Q: The target is the regulatory protein RecX from Desulfuromonadales: MSATSPWNAALALLARRDRSEGELAARLRRKGFTEEEIAATLERCREYGYLDDARFARQRARSLVSNGRAVGGRLRAELKQQGIDEELARQAAEEVENDIDSDQLLAELLERRFPGFSYAEADDRRRRRVIHYFLRRGFSFERILVHCKNADT

The starting binder is a nanobody, numbered sequentially along its chain: DVQLVESGGGLVQAGGSLRVSCAASGRTSSIGSMGWFRQAPGKEREFVAAIKLSDGSTYYADSVKGRFTISRDSAKNTVYLQMNSLKPEDTAVYYCAAIRGFYKKISPSPEYYDYWGQGTQVTVSS

Structure prediction before any mutation:
């Protein structure tokens, strides 16, 4: 009977879902493995094709944007928080933005999340709540206002 | 939030024609394009045809070009697939699918389609 190896720990984590190299490293570190053990494990995972940060970043970026969770700077920050290096996060965000029209996304989210919202009829508290919802997700203030006011027509 | 319902499937002899329909309901304003995929037993789901609702642009898989025509009604919430010169190889369950309007391009990849119908069986006998 052998002790839990960093390899077996990595396989158990990856069996649940795809992960970035950075996330896997952080979880192995939390389990008490040394940096040397972690580095060797990550290299082995890459050799077997079990880790692919470019694939992870693209899939995650598309999910975040299409579900309305993050765009722009927020999208890149979210990818970095999930263990993707800055250059891959930038590339993945750019690829998704080439596929998705953020103005069309904003318009759809406004209709879906705030059905019946009328900027002209809403009080200041309601207007701020709607605007802040989109600001937290990375939409620009100018574009938010354009879509809020156009929804009245 | 969006529901797609197919109709018009059935049994037809090789060389014949059949039209299938897909009606969209619910939040149809969020739909940018609608189309058809098909899946034969033991095979992966494959793209057949799609139409962009804003301008009527159509896209076809090579295997059906010249035989199948996708069209839409004036309300843009129903699409049709006219299938002519049918072959036994066209036998499959045909699924209506829709992609949200914020996508700039139509993709033949099923992962881009957020809404799917239950499918309608088309059987082409020899």
């Amino acid at each position: 009977m052998s002790a839990t190896s960093p390899w077996n720990a990595a396989l158990a984590l990856l069996a649940r879902r795809d992960r970035s190299e950075g996330e896997l490293a952080a979880r192995l570190r939390r389990k008490g493995f040394t940096e040397e053990e972690i580095a060797a494990t990550l290299e082995r995972c890459r050799e077997y094709g079990y880790l692919d940060d470019a694939r992870f970043a693209r899939q995650r970026a598309r999910s975040l944007v299409s579900n309305g969770r993050a765009v722009g700077g927020r999208l890149r920050a979210e990818l970095k928080q999930q263990g993707i290096d800055e250059e891959l996060a930038r590339q993945a965000a750019e690829e998704v933005e080439n596929d998705i029209d953020s103005d069309q996304l904003l318009a759809e989210l406004l209709e879906r999340r705030f059905p019946g919202f009328s900027y002209a009829e809403a009080d200041d508290r309601r207007r701020r709540r709607v605007i802040h919802y989109f600001l937290r997700r990375g939409f620009s203030f100018e574009r938010i206002l354009v879509h809020c006011k156009n929804a009245d027509t | 939030d969006v529901q797609l319902v197919e109709s018009g499937g059935g049994l037809v002899q090789a060389g014949g024609s059949l039209r299938v329909s897909c009606a969209a309901s619910g939040r149809t304003s969020s739909i940018g394009s609608m189309g058809w995929f098909r899946q034969a037993p033991g095979k992966e789901r494959e793209f057949v045809a799609a139409i962009k609702l804003s301008d009527g642009s159509t896209y076809y898989a090579d295997s059906v070009k010249g035989r199948f025509t996708i069209s839409r009604d004036s309300a843009k919430n129903t699409v049709y697939l006219q299938m002519n010169s049918l072959k036994p190889e066209d036998t499959a369950v045909y699924y209506c699918a829709a992609i949200r309007g914020f996508y700039k391009k139509i993709s033949p990849s099923p992962e881009y389609y957020d809404y799917w119908g239950q499918g309608t069986q088309v059987t082409v006998s020899s």

All structures and binding effects here are computed, not measured.

The first variant changes the binder's S30→D and Y103→K. S30, in CDR1, grazes target E108, and Y103, in CDR3, rests on target I100. Is predicted binding up, down or flat?

A: Down, with no reliable pose. An acid near target E108 or a charge against the greasy I100 could be responsible.

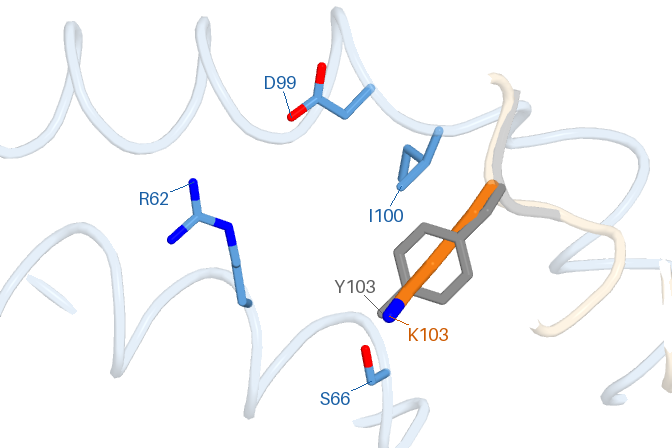
Y103→K near target R62, S66, D99 and I100, with the old side chain gray, the new one orange and target residues blue. Only one of the repeated predictions is pictured each time, with dashes for its possible hydrogen bonds; the text goes by what most predictions agree on, which may be fewer bonds.

Q: Would S30→H with F102→Y bind any differently? Beside S30's light contact, F102 in CDR3 packs against target S66, I100, Q104, L105 and E108, and pairs backbones with target D101.

A: Yes, far more weakly, the prediction says, and the pose is uncertain. That partly hydrophobic site may have no place for a hydroxyl, though the histidine could also matter.

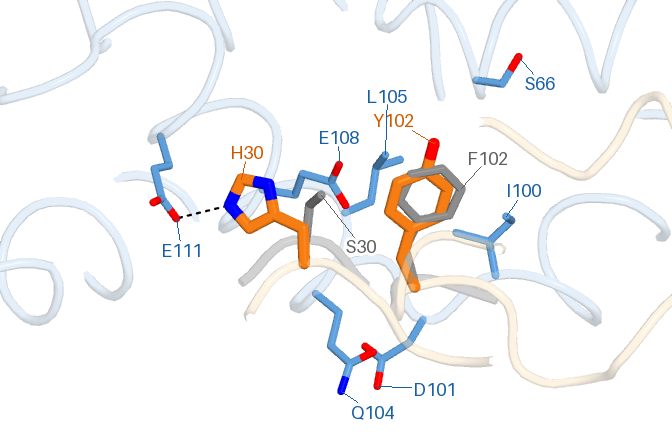
F102→Y and S30→H, with target I100, Q104, L105 and E108.

Q: Would S30→L, I99→P and R100→Q help or hurt? S30 brushes target E108, and I99 has no steady contact. R100 hydrogen-bonds to the target's S66 backbone and salt-bridges its E108, but lies near its like-charged R112.

A: Hurt, as modelled, leaving no trustworthy pose. Glutamine cannot form the salt bridge and proline may bend CDR3, but the three effects cannot be separated.

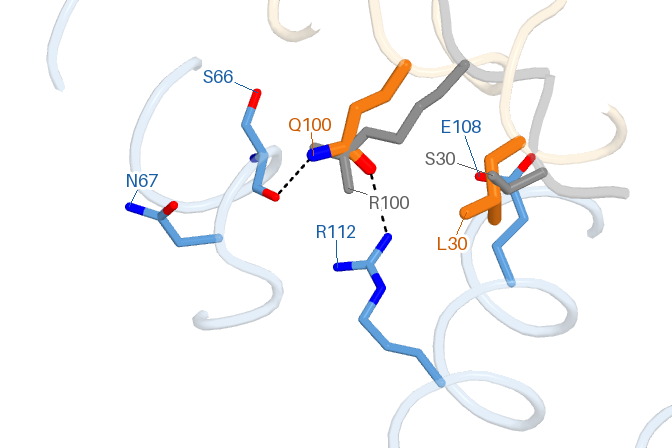
R100→Q and S30→L, with target S66, E108 and R112.

Q: What is your best estimate for G101→N with K104→R? G101 skims target Q104. K104 lies along target D99, I100 and D101, hydrogen-bonding to the E97 and D99 backbones.

A: Binding strengthens, by this estimate, and this becomes the parent. R104 keeps the packing and the D99 bond, and trades target E97 for the N98 and I100 backbones. N101 lightly touches target Q104 and E108, while binder R100 loses its bond to target S66. Arginine's extra hydrogen-bond donors may suit this loop, though neither change is isolated.

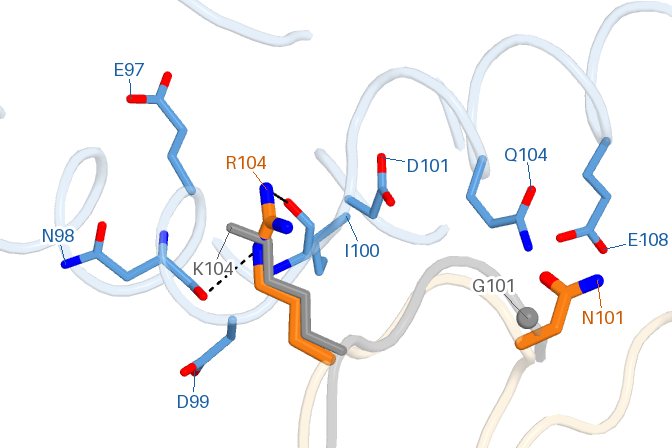
K104→R and G101→N, with target E97 through D101, Q104 and E108.

Q: What is the expected effect of I99→T, at a CDR3 position with no steady target contact?

A: It is expected to enhance binding, and is carried forward. T99 makes no steady contact either, but binder R104 gains a bond to the target's E97 backbone, suggesting an indirect effect on loop shape.

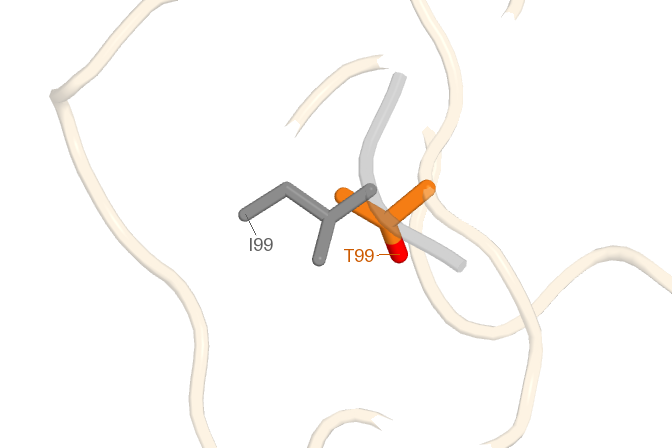
I99→T, with no target residue close enough to draw.

Q: How's binding affected by D114→I? This CDR3 aspartate also has no lasting contact.

A: It isn't, really, in the prediction. Isoleucine likewise stays off the target, and the parent keeps D114.

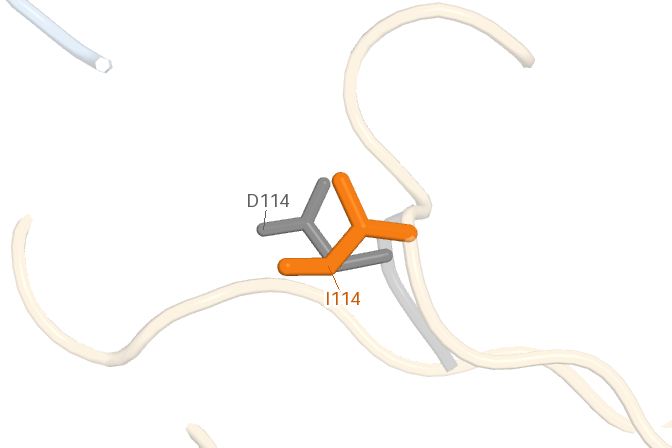
D114→I, with no target residue near enough to show.

Q: Up, down or flat for R100→K with Y103→W? R100 bridges to target E108 near R112, and Y103 sits on target I100.

A: Predicted sharply down, with no dependable pose. Lysine keeps the charge and tryptophan the aromatic character, so the cause is unclear, and neither can be blamed individually.

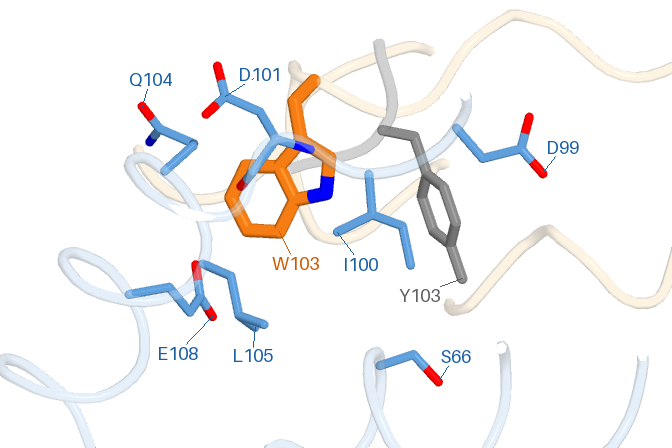
Y103→W laid onto the parent's pose, with target S66, D99 and I100.

Q: Would Y103→F alone, at that same contact with target I100, bind any differently?

A: Yes, it is predicted to bind more weakly. Phenylalanine still packs on target I100, so the contacts don't explain the loss. The site may prefer a ring carrying a polar group.

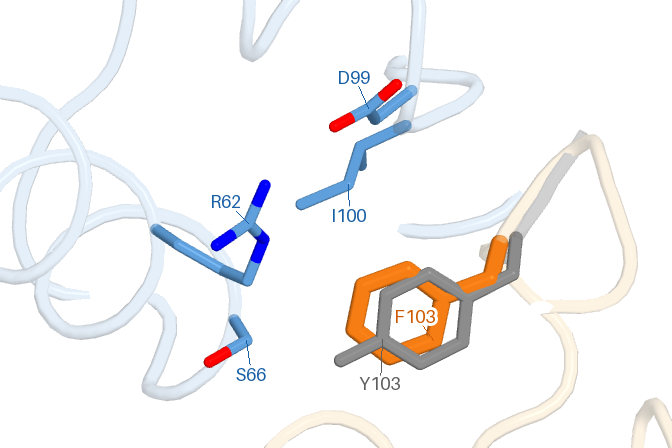
Y103→F, with target R62, S66, D99 and I100.

Q: Would R100→H help or hurt, given the arginine's salt bridge to target E108 and its closeness to target R112?

A: Neither, really, as computed, so the parent stays. Histidine loses the bridge and only grazes target R112. Perhaps the arginine's attraction and repulsion roughly cancel.

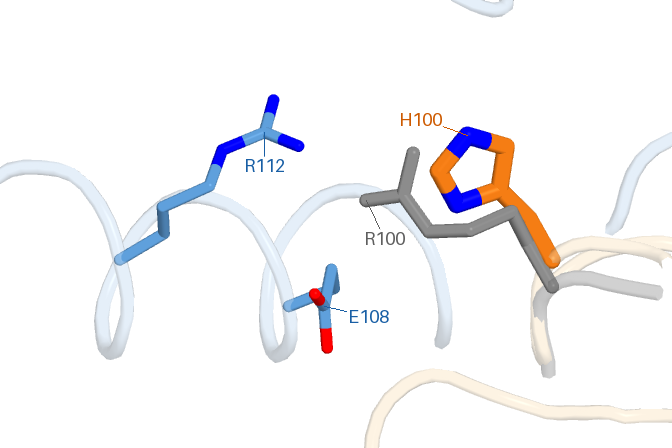
R100→H, with target E108 and R112.

Q: What do you estimate for N101→M with R104→N? N101 now packs on target Q104. R104 lies along target D99, I100 and D101, bonding to the E97 and D99 backbones.

A: Binding weakens greatly, by this estimate. M101 hardly reaches target Q104. N104 keeps the packing and the D99 bond, but swaps target E97 for the N98 and D101 backbones. Losing a positive charge beside this acidic loop is a plausible cause, as is losing the amide at binder position 101.

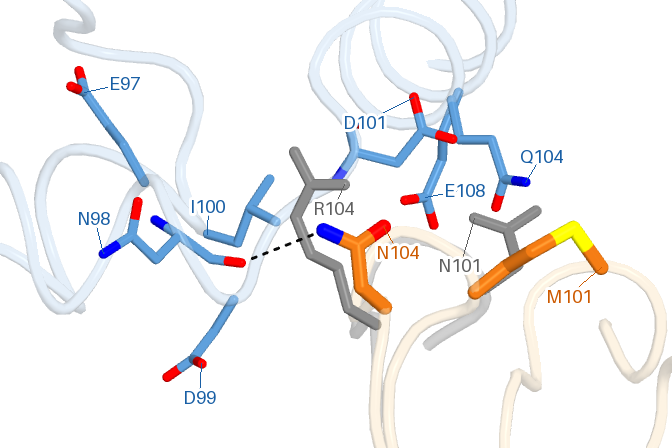
R104→N and N101→M, with target E97 through D101 and Q104.

Q: What is expected from N101→D, Y103→R and R104→K? The old residues contact target Q104, I100 and the E97 to D101 stretch, respectively.

A: Greatly diminished binding is expected, with no credible pose. The starting design already has K104, so suspicion falls more on the acid near target E108 or the arginine replacing a ring near target R62.

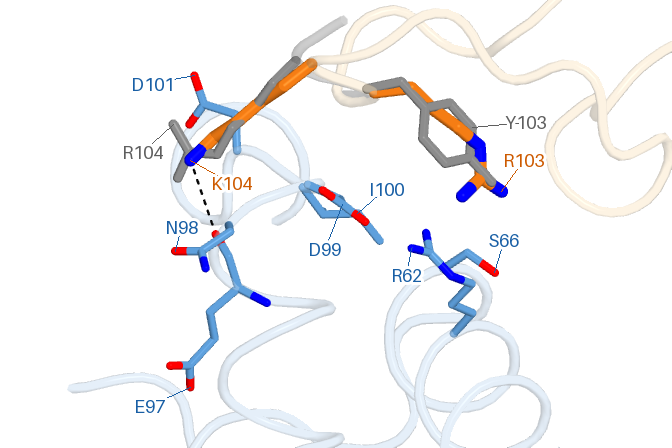
R104→K and Y103→R, with target R62, S66 and E97 through D101.

Q: How's binding affected by R104→S with Y112→N? R104 runs along that acidic target loop, while Y112, in CDR3, packs on target R62 and hydrogen-bonds to target D99.

A: Very negatively, in the model. S104 retains only the backbone bond to target D99. N112 hydrogen-bonds to target R62 but loses tyrosine's packing and its D99 bond. Both shorter side chains give up contact, which probably explains the drop.

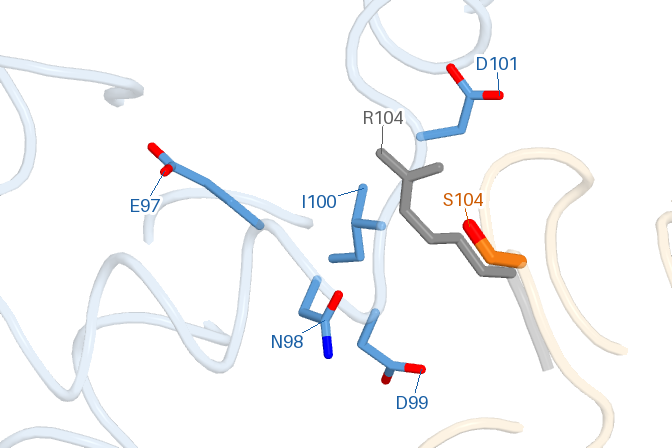
R104→S, with target E97 through D101.

Q: Up, down or flat for F102→W? The phenylalanine nestles among target S66, I100, Q104, L105 and E108, its backbone bonded to target D101.

A: Down, by prediction. Tryptophan keeps all of these except target S66. The larger ring may fit less neatly, consistent with the earlier tyrosine variant.

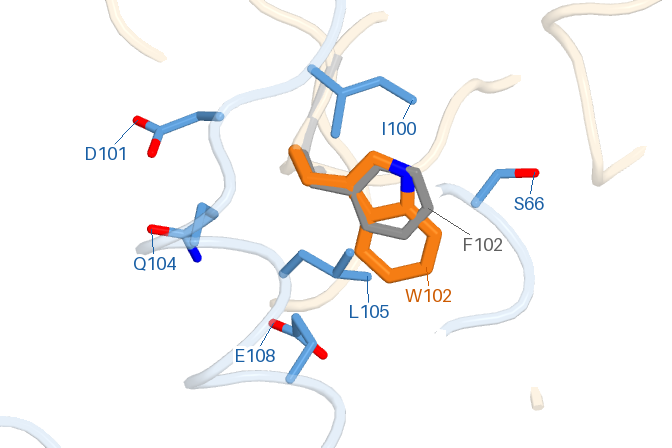
F102→W, with target S66, I100, Q104, L105 and E108.

Q: Would Y103→V, replacing the ring on target I100, bind any differently?

A: Yes, more weakly, as modelled. Valine leaves target I100 and just brushes D99. It is hydrophobic but seemingly too short.

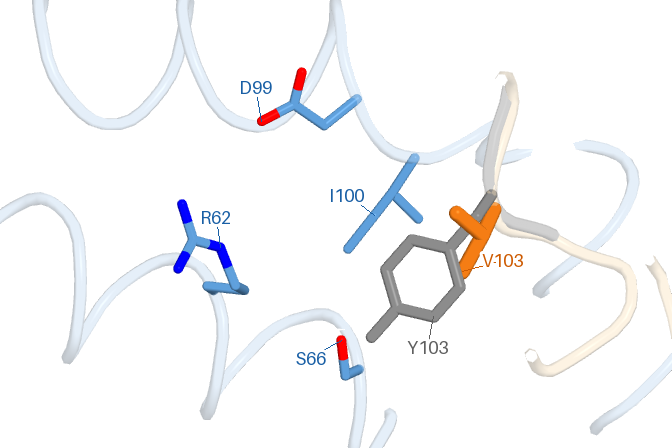
Y103→V, with target R62, S66, D99 and I100.

Q: Would R100→P, Y112→K and D114→I help or hurt? R100 bridges to target E108 near R112, Y112 contacts target R62 and D99, and D114 has no steady partner.

A: Help, by prediction, and all three enter the parent. K112 salt-bridges target D99, despite the like-charged R62 nearby. P100 and I114 make no steady contact. The new bridge or a loop stiffened by proline may account for the gain, since D114→I alone makes little difference.

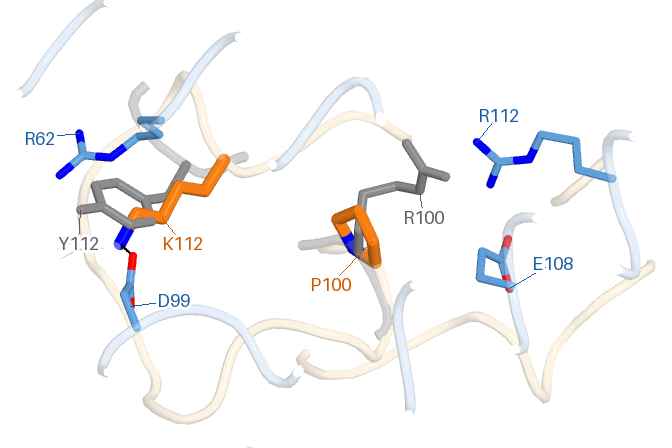
Y112→K and R100→P, with target R62, D99, E108 and R112.

Q: What is your estimate for Y103→W on this parent, where the tyrosine packs on target D99 and I100?

A: Binding strengthens, by this estimate, and the change is kept. W103 packs against target R62, V65, S66, V96, D99 and I100, and hydrogen-bonds to S66. The binder's P100, N101 and F102 gain packing on target S66, Q104 and V65, respectively, while its R104 loses the bond to target E97. The broad indole seems to fill a space between the target's helices. Its earlier poor showing may reflect the accompanying R100→K or the different parent.

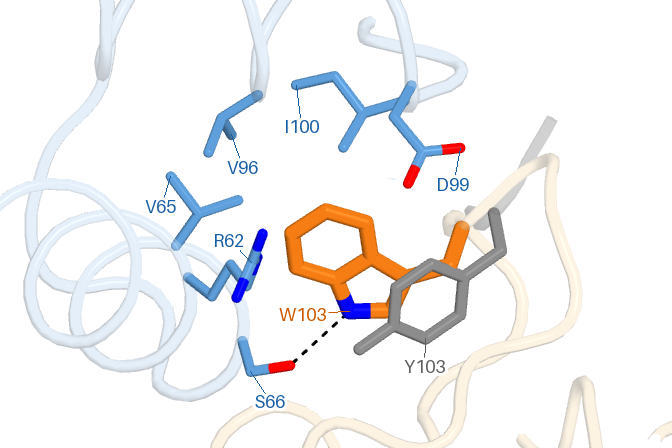
Y103→W, with target R62, V65, S66, V96, D99 and I100.

Q: Which design is best overall?

A: This last one, with a confidently modelled interface and far better predicted binding than the start. It carries I99→T, R100→P, G101→N, Y103→W, K104→R, Y112→K and D114→I.

Its sequence is: DVQLVESGGGLVQAGGSLRVSCAASGRTSSIGSMGWFRQAPGKEREFVAAIKLSDGSTYYADSVKGRFTISRDSAKNTVYLQMNSLKPEDTAVYYCAATPNFWRKISPSPEKYIYWGQGTQVTVSS

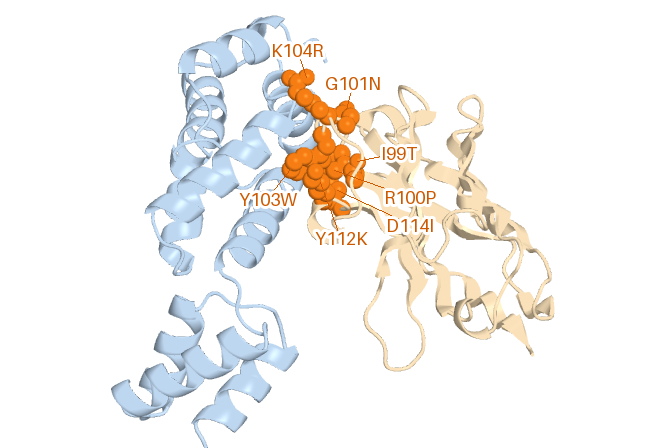
The whole final complex, target pale blue and binder pale orange, with side chains that differ from the start as orange spheres.

Q: What does this target want from a binder?

A: The predictions favor two CDR3 aromatics around target I100: phenylalanine at 102, reaching target V65 and L105, and tryptophan at 103, reaching target V96 and bonding to S66. Tryptophan's gain appears only with P100, K112 and I114 present.

They also favor a long, positive side chain at binder 104, with backbone bonds from binder 102 and 104 to target D101 and D99. Charge pairs surround this core: binder K112 with target D99, binder E111 with target R62, and binder R27 with target E108. Binder N101 hydrogen-bonds to target Q104, and threonine at 99 seems to help indirectly. The salt bridge from binder 100 appears dispensable.

The predictions discourage larger rings at binder 102, valine or phenylalanine at 103 and, less certainly because other changes accompany them, charges at 103, short side chains at 104 and replacements for S30.